# Tail tube GTA-gp10-like protein: which nanobody substitutions help?

The target is the tail tube GTA-gp10-like protein from Hyphomicrobiales, possibly one domain of it.

Target sequence: MSTLSVNGARGEVALRVGGVDLVIAAEIGRLAAVSTALECKSFIDLYQRLLGAEVAATMAAIQHLTVKGDAGQAVQELRLTDFTACKNAFTAALMHHVGEDAGKDAAVKEGETATKKSPSPSETG

Starting nanobody, numbered sequentially along the chain: QVQLAESGGGLVQAGGSLRLSCAASGRTSSIFLMGWFRQAPGKERDFVAGITVSTGNSYYADSVKGRFTITRDNYKNTLYLQMDSLKPEDTAVYYCKGVVFIPALDRGIAVWGQGTLVTVSS

The predicted pose of the binder on its target:
């Protein structure tokens, strides 16, 4: 069990690599950092490499998507048996974050508190 | 241009099974990820399971692994979630999500269904 708090409303996802507990999030700025590190040609290129668990993409994603936990130690302890957990976490993180509309209070705050005025379809009904 | 509609929710006893469906309509060829999320009362929305449309590779949250199965019927453009060995902790509103790739923007956008309630009683 991880002792790190996970804010699911912000798209945070728990991930354990080796003996290291992490929390990751696929916010657009973090995804851009991964894309830059991998020299991706496009975001679809990035998505395909992350979802396919490419070794370099997995290491870059651990490094750049981690919001809590020791990403550097996690990369050092990464083993082949961890790749399924990584794929699951990356899929969940992308599913949370990809497709956020510009407009309201996206992941980029407007200087306001992080009160969740989520435009989630069913919660406002 | 993509619409998603869930069905199959309901009340079931612990240990029972349900199958959720999510029918996609519109420009469904642009969907590249589909999945299920759930939100219990007073809790945050959690990832349940996802599937990559082009490969059929499926991914599961640890809390449902081995009990839930995600599948997709490409001909019907329908996503399924088979839920077995249900527990009271699985009680939640279940949402279908599709991620639609927009080439002009080089990014995906989310499409959500309305949600379907699953209640698991002891």
């Amino acid at each position: 069990m991880s002792t790190l708090s996970v804010n699911g409303a912000r798209g945070e996802v728990a991930l354990r690599v080796g003996g290291v507990d992490l929390v990751i999030a696929a916010e657009i700025g973090r995804l851009a950092a991964v894309s830059t590190a991998l020299e991706c040609k496009s975001f679809i290129d990035l998505y395909q490499r992350l979802l396919g668990a490419e070794v370099a993409a997995t290491m870059a994603a651990i490094q750049h998507l981690t919001v809590k936990g020791d990403a550097g130690q996690a990369v050092q302890e990464l083993r082949l048996t961890d790749f399924t957990a990584c794929k699951n976490a990356f899929t969940a993180a992308l599913m949370h974050h990809v497709g956020e509309d510009a407009g309201k209070d996206a992941a980029v705050k407007e200087g306001e508190t992080a009160t969740k005025k989520s435009p989630s379809p069913s919660e406002t009904g | 241009q993509v619409q998603l509609a869930e069905s199959g929710g309901g009340l079931v006893q612990a240990g029972g099974s349900l199958r959720l469906s999510c029918a996609a309509s519109g420009r469904t060829s642009s969907i590249f990820l589909m999945g299920w999320f759930r939100q219990a009362p007073g809790k945050e929305r959690d990832f349940v399971a996802g599937i990559t449309v082009s490969t059929g590779n499926s991914y599961y949250a640890d809390s449902v692994k081995g009990r839930f199965t995600i599948t997709r019927d490409n001909y019907k453009n329908t996503l399924y979630l088979q839920m077995d060995s249900l527990k009271p902790e699985d009680t939640a509103v279940y949402y279908c999500k599709g991620v639609v790739f927009i080439p002009a923007l080089d990014r995906g956008i989310a499409v959500w269904g309305q949600g379907t309630l699953v209640t698991v009683s002891s």

Every structure and every change in binding described here is computed by a model; none of it has been measured.

## Trial 1: T52N and Y59R

How would you categorise T52N plus Y59R: affinity-enhancing, affinity-reducing or affinity-neutral? The reference, meaning the best design so far, is the starting nanobody. Both positions are in CDR2. T52 only grazes the target's L51, while Y59 lies against the target's K87, N88 and T91.

Prediction: Affinity-enhancing. Both substitutions carry forward into the reference. R59 now hydrogen-bonds to the backbone of the target's A14 and packs against N88 and A92. N52 makes only slight contact with L51 and T91. The binder also shifts, bringing N57 against K87 and the backbone of S58 into a hydrogen bond with N88. Arginine's long, polar side chain plausibly helps, but the two substitutions are not separated.

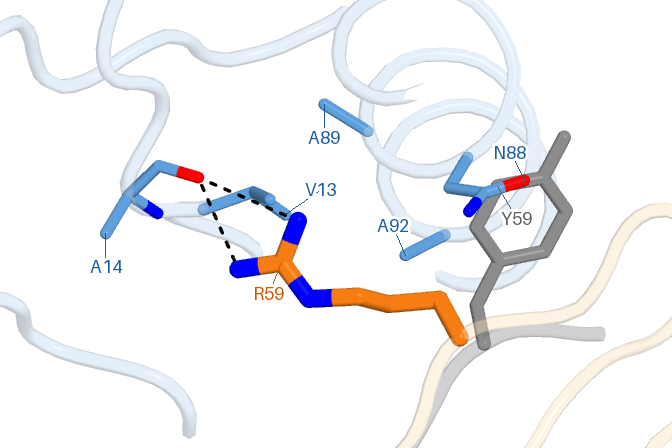
Close-up of Y59R, with the old side chain gray, the new one orange and the target's V13, A14, N88, A89 and A92 blue. Dashes in these pictures mark polar contacts in a single prediction; some don't hold up in repeat predictions, and the text doesn't count them.

## Trial 2: N57D

Does N57D undermine what the reference already does well against the target? In CDR2, N57 packs against the target's K87 and hydrogen-bonds to N88.

Prediction: Yes, it undermines it. The reference stays as it was. D57 forms a salt bridge with K87, as opposite charges should, but its hydrogen bond to N88 is gone, and so is the one from the backbone of S58. The likely reading is that, in this setting, the charge pair does not repay those losses.

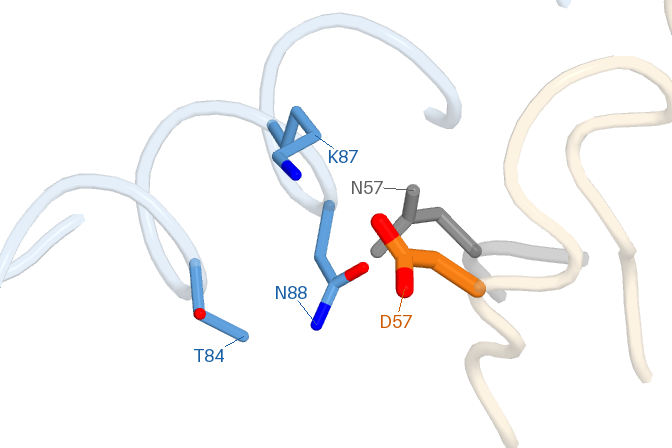
Close-up of N57D with the target's T84, K87 and N88.

## Trial 3: L33W and G108Y

What would you expect if L33W and G108Y were applied together and tested against the target? L33, in CDR1, packs among the target's L51, L94 and M95. G108, in CDR3, lightly touches Y47, V98 and G99.

Prediction: Expect much weaker binding. The reference is unchanged. The model finds no reliable placement for this variant, so there are no new contacts to interpret. Both new side chains are far bulkier than the old ones, and crowding is a reasonable suspicion, though the trial cannot say which one matters more.

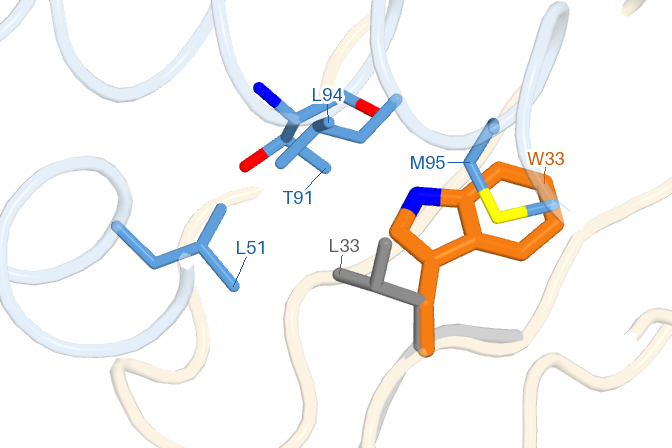
Close-up of L33W, laid onto the earlier design's pose, with the target's L51, T91, L94 and M95.

## Trial 4: L33K

Categorise L33K: affinity-enhancing, affinity-reducing or affinity-neutral? The same leucine, still packed against the target's L51, L94 and M95, is exchanged alone for lysine.

Prediction: Affinity-reducing, by a large margin. The reference keeps L33. Again the modelled complex is too uncertain to give contacts. Here the substitution stands alone, and the probable cause is charge: lysine puts a positive group where the target offers mostly nonpolar side chains.

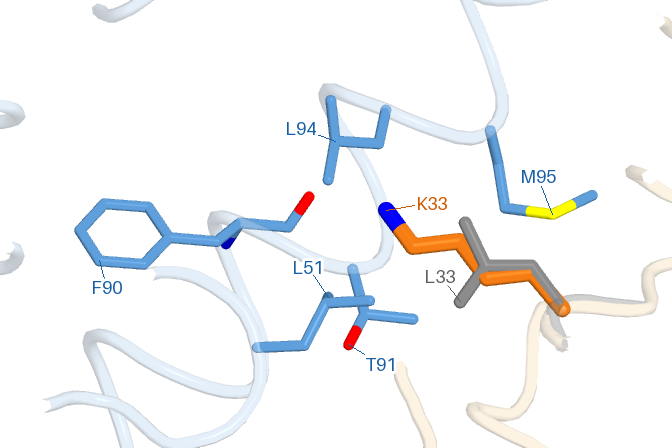
Close-up of L33K, laid onto the earlier design's pose, with the target's L51, F90, T91, L94 and M95.

## Trial 5: S58D, D106G and G108S

Do S58D, D106G and G108S together undermine what the reference already does well? The backbone of S58, in CDR2, hydrogen-bonds to the target's N88. In CDR3, D106 packs against S42 and F43 and hydrogen-bonds to the backbone of F43, while G108 brushes Y47, V98 and G99.

Prediction: Yes, it undermines it badly. None of the three is kept. No dependable pose emerges, so the new contacts are unknown. Glycine has no side chain with which to replace D106's hydrogen bond, which may contribute, but the three effects cannot be told apart.

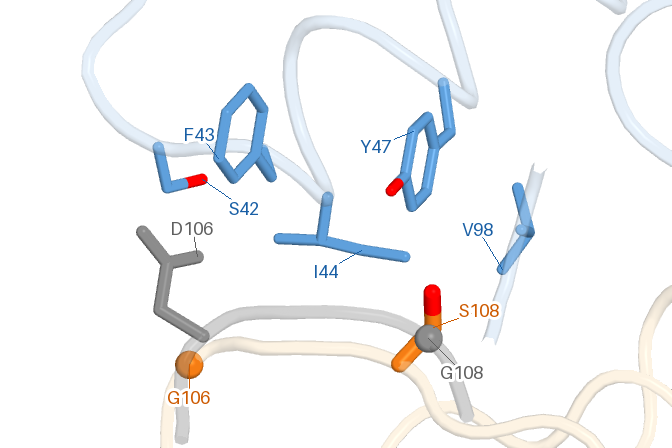
Close-up of D106G and G108S, laid onto the earlier design's pose, with the target's S42, F43, I44, Y47 and V98.

## Trial 6: G108A

What would you expect if G108A were applied to the binder and tested against the target? G108 makes only light contact with the target's Y47, V98 and G99.

Prediction: Expect stronger binding, probably. A108 joins the reference. It now packs against Y47. The gain plausibly comes from the added methyl group, which gives this CDR3 position a little nonpolar surface without much bulk.

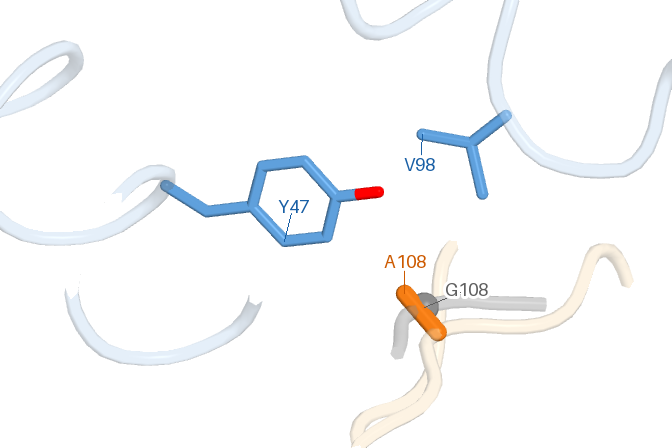
Close-up of G108A with the target's Y47 and V98.

## Trial 7: V99L and A110G

How would you categorise V99L plus A110G: affinity-enhancing, affinity-reducing or affinity-neutral? Both sit in CDR3. V99 packs against the target's V98, and A110 lightly touches V98 and G99.

Prediction: Affinity-reducing. Neither substitution is carried forward. L99 reaches L94 and M95 as well as V98, and G110 pairs with G99 backbone to backbone. Yet the binder shifts: N57 loses both K87 and N88, and K97 loses its hydrogen bond to the backbone of V98. Those lost polar contacts may outweigh the gains; which substitution is responsible stays open.

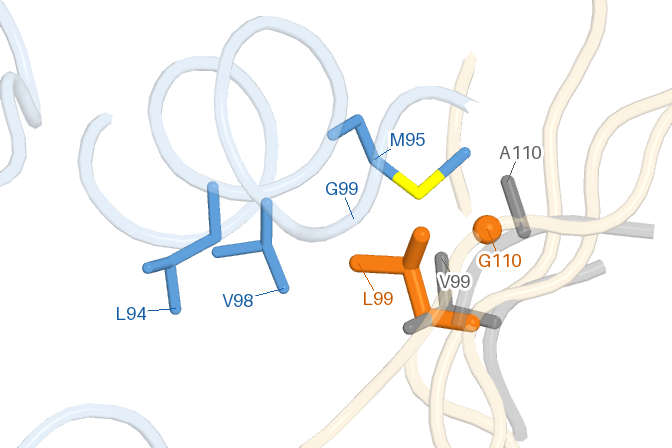
Close-up of V99L and A110G with the target's L94, M95, V98 and G99.

## Trial 8: N57E

Does N57E undermine what the reference already does well against the target? N57 still packs against the target's K87 and hydrogen-bonds to N88.

Prediction: Yes, it undermines it, and severely. N57 remains in the reference. E57 makes a salt bridge with K87, and F32, F47 and A108 gain packing on Y47, M95 and V98 respectively. However, the hydrogen bonds to N88 from position 57 and from the backbone of S58 disappear, and L33 loses L94. As with aspartate, the charge pair alone appears insufficient here, though the contacts do not explain so large a drop.

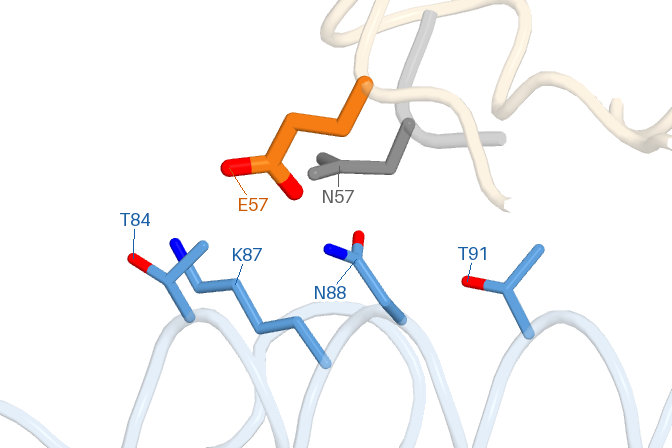
Close-up of N57E with the target's T84, K87, N88 and T91.

## Trial 9: F32Y and S58E

What would you expect if F32Y and S58E were applied together and tested? F32, in CDR1, packs against the target's L51. The backbone of S58 hydrogen-bonds to N88.

Prediction: Expect much weaker binding, likely. The reference does not change. The model cannot settle on a pose, leaving the new contacts unresolved. Tyrosine adds a polar hydroxyl and glutamate a negative charge; either could be at fault, and nothing here separates them.

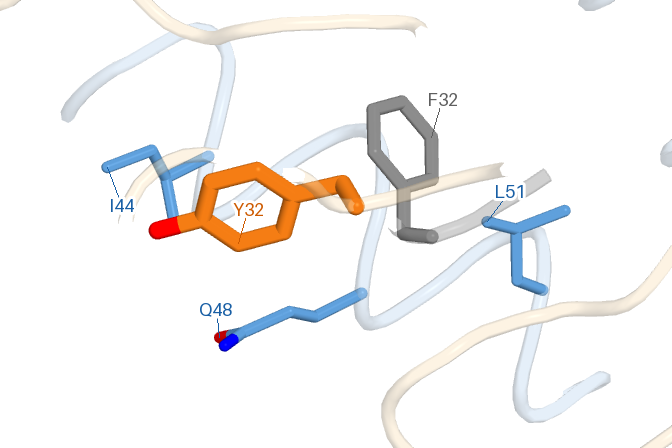
Close-up of F32Y with the target's I44, Q48 and L51.

## Trial 10: S30G and F101Y

Categorise S30G plus F101Y: affinity-enhancing, affinity-reducing or affinity-neutral? S30, in CDR1, has no steady contact with the target. F101, in CDR3, packs against I44 and Y47.

Prediction: Affinity-reducing. Both substitutions are set aside. Y101 keeps I44 but loses Y47, and G30 still touches nothing steadily. F32 and F47 gain packing on Y47 and M95, while N57 loses its hydrogen bond to N88 and D106 loses one to the backbone of I44. The lost polar contacts fit the decline, but do not assign it to either substitution.

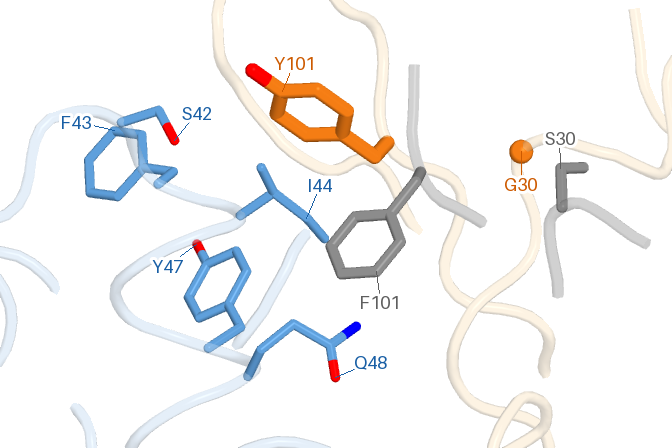
Close-up of F101Y and S30G with the target's S42, F43, I44, Y47 and Q48.

## Trial 11: M34Q and N52V

Do M34Q and N52V together undermine what the reference already does well? M34, in CDR1, just reaches the target's M95. N52, in CDR2, lightly touches L51 and T91.

Prediction: Yes, it undermines it. The reference keeps M34 and N52. V52 packs against L51, a sensible nonpolar match, while Q34 still only grazes M95. F32 gains Y47 and F47 gains M95, but L33 loses L94, and the hydrogen bonds to N88 from N57 and the backbone of S58 vanish. Those losses may offset V52's better packing.

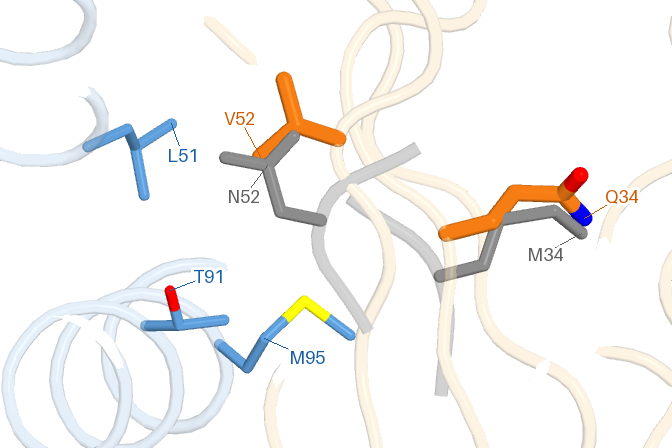
Close-up of N52V and M34Q with the target's L51, T91 and M95.

## Trial 12: N52V, N57E and F101Y

What would you expect if N52V, N57E and F101Y were applied together? In the reference, N52 skims the target's L51 and T91, N57 packs against K87 and hydrogen-bonds to N88, and F101 packs against I44 and Y47.

Prediction: Expect stronger binding, probably. All three enter the reference. V52 packs against L51, E57 forms a salt bridge with K87, and Y101 retains I44. F32 gains I44 and Y47, and F47 gains M95. Other contacts are lost: L33 to L94, the S58 backbone to N88, and R59 to the backbone of A14. Each substitution had appeared in a weaker variant, alone or with a different partner, so the benefit seems to depend on the combination. The contacts do not show why.

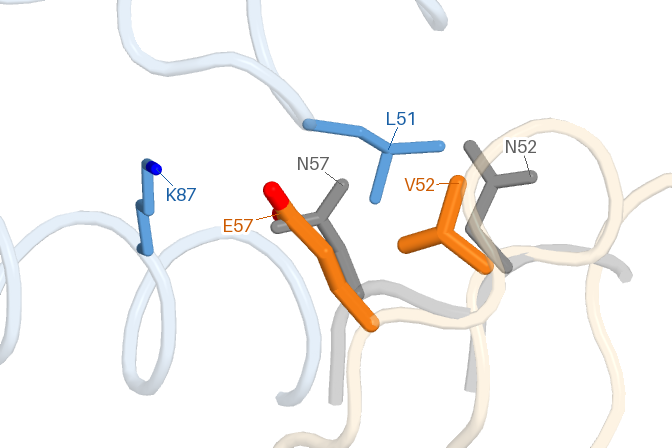
Close-up of N57E and N52V with the target's L51 and K87.

## Trial 13: L33M and I109N

How would you categorise L33M plus I109N: affinity-enhancing, affinity-reducing or affinity-neutral? L33 now packs against the target's L51 and M95. I109, in CDR3, barely meets G99.

Prediction: Affinity-reducing, by a large margin. The reference retains L33 and I109. M33 keeps L51 and M95 and even adds L94, while N109 still only skims G99. The backbone of Y60 loses a hydrogen bond to N88, but R59 also moves away from the like-charged K87. These changes do not account for such a large fall.

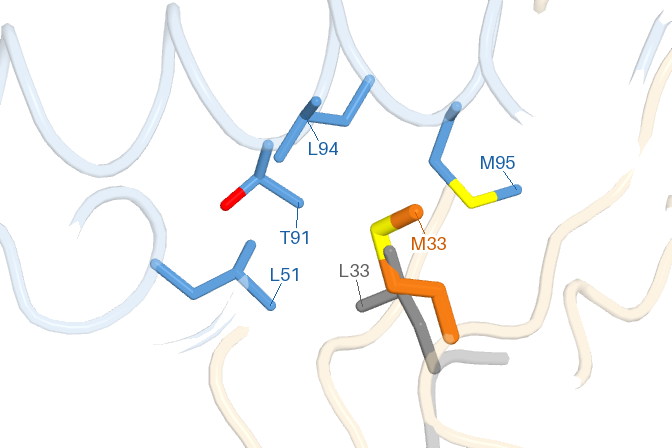
Close-up of L33M with the target's L51, T91, L94 and M95.

## Trial 14: V99L and I109N

Do V99L and I109N together undermine what the reference already does well? V99 makes light contact with the target's M95 and V98, and I109 with G99.

Prediction: No, it builds on it. Both substitutions are carried forward. L99 packs firmly against M95 and V98, while N109 remains at the edge of G99. L33 and F47 also gain T91, though F32 loses L51. Leucine's larger nonpolar side chain plausibly suits this patch, but the pair is not separated. N109 is evidently tolerable in this company.

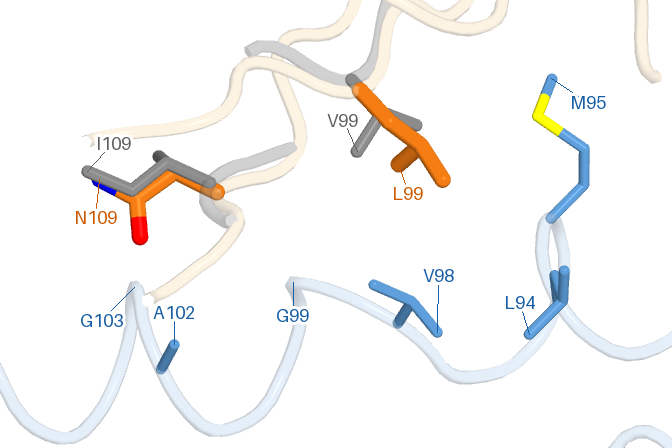
Close-up of V99L and I109N with the target's L94, M95, V98, G99, A102 and G103.

## Trial 15: V52T, Y101N and D106S

What would you expect if V52T, Y101N and D106S were applied together? V52 packs against the target's L51 and Y101 against I44. D106 packs against S42 and F43 and hydrogen-bonds to the backbone of F43.

Prediction: Expect much weaker binding, likely. The reference is left intact. T52 only grazes L51, N101 still packs against I44, and S106 keeps just a faint touch on F43. R107 gains F43 and A108 gains Y47, but the backbone of Y60 loses N88. Weaker nonpolar packing at 52 and the missing D106 hydrogen bond are likely contributors, with their shares unknown.

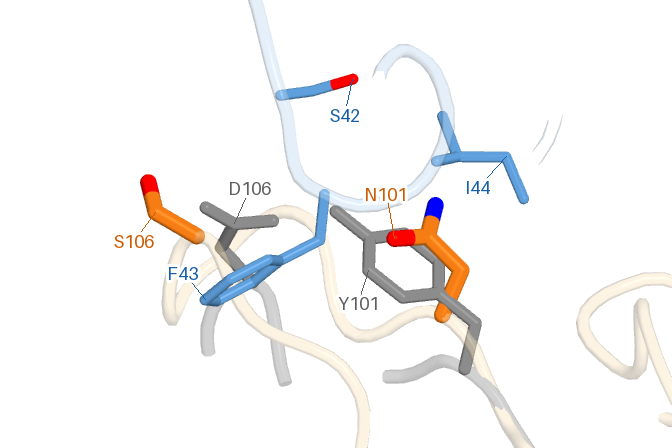
Close-up of D106S and Y101N with the target's S42, F43 and I44.

## Which design comes out best?

The best design is the reference from trial 14, carrying T52V, N57E, Y59R, V99L, F101Y, G108A and I109N relative to the start. Its predicted binding is far stronger than the starting nanobody's.

Final binder sequence: QVQLAESGGGLVQAGGSLRLSCAASGRTSSIFLMGWFRQAPGKERDFVAGIVVSTGESRYADSVKGRFTITRDNYKNTLYLQMDSLKPEDTAVYYCKGLVYIPALDRANAVWGQGTLVTVSS

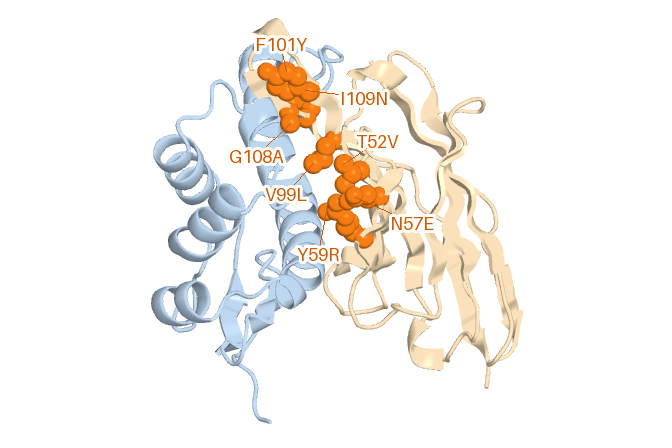
The whole final complex, with the target pale blue, the binder pale orange and the side chains that differ from the start shown as orange spheres.

## What does this target want from a binder?

The predictions favor a nonpolar core facing the target's L51, T91, M95 and V98. Keep leucine at 33: lysine alone is predicted to be very harmful, and tryptophan and methionine fare badly in combinations. Phenylalanine at 32 and 47 adds packing, valine at 52 suits L51, and leucine at 99 suits M95 and V98, although the last two help only in certain combinations.

Around that core, polar contacts matter. Keep aspartate at 106 for the backbone of F43; both variants lacking it do much worse, always alongside other changes. Arginine at 59 appears useful near K87 and T91. An acid at 57 can pair with K87, but is predicted to help only as glutamate together with V52 and Y101.

At 108, favor alanine's small nonpolar side chain; serine and tyrosine appear only in failing combinations. Avoid charge at 33, be wary of acids at 58, and judge substitutions together, since partners can reverse a predicted outcome.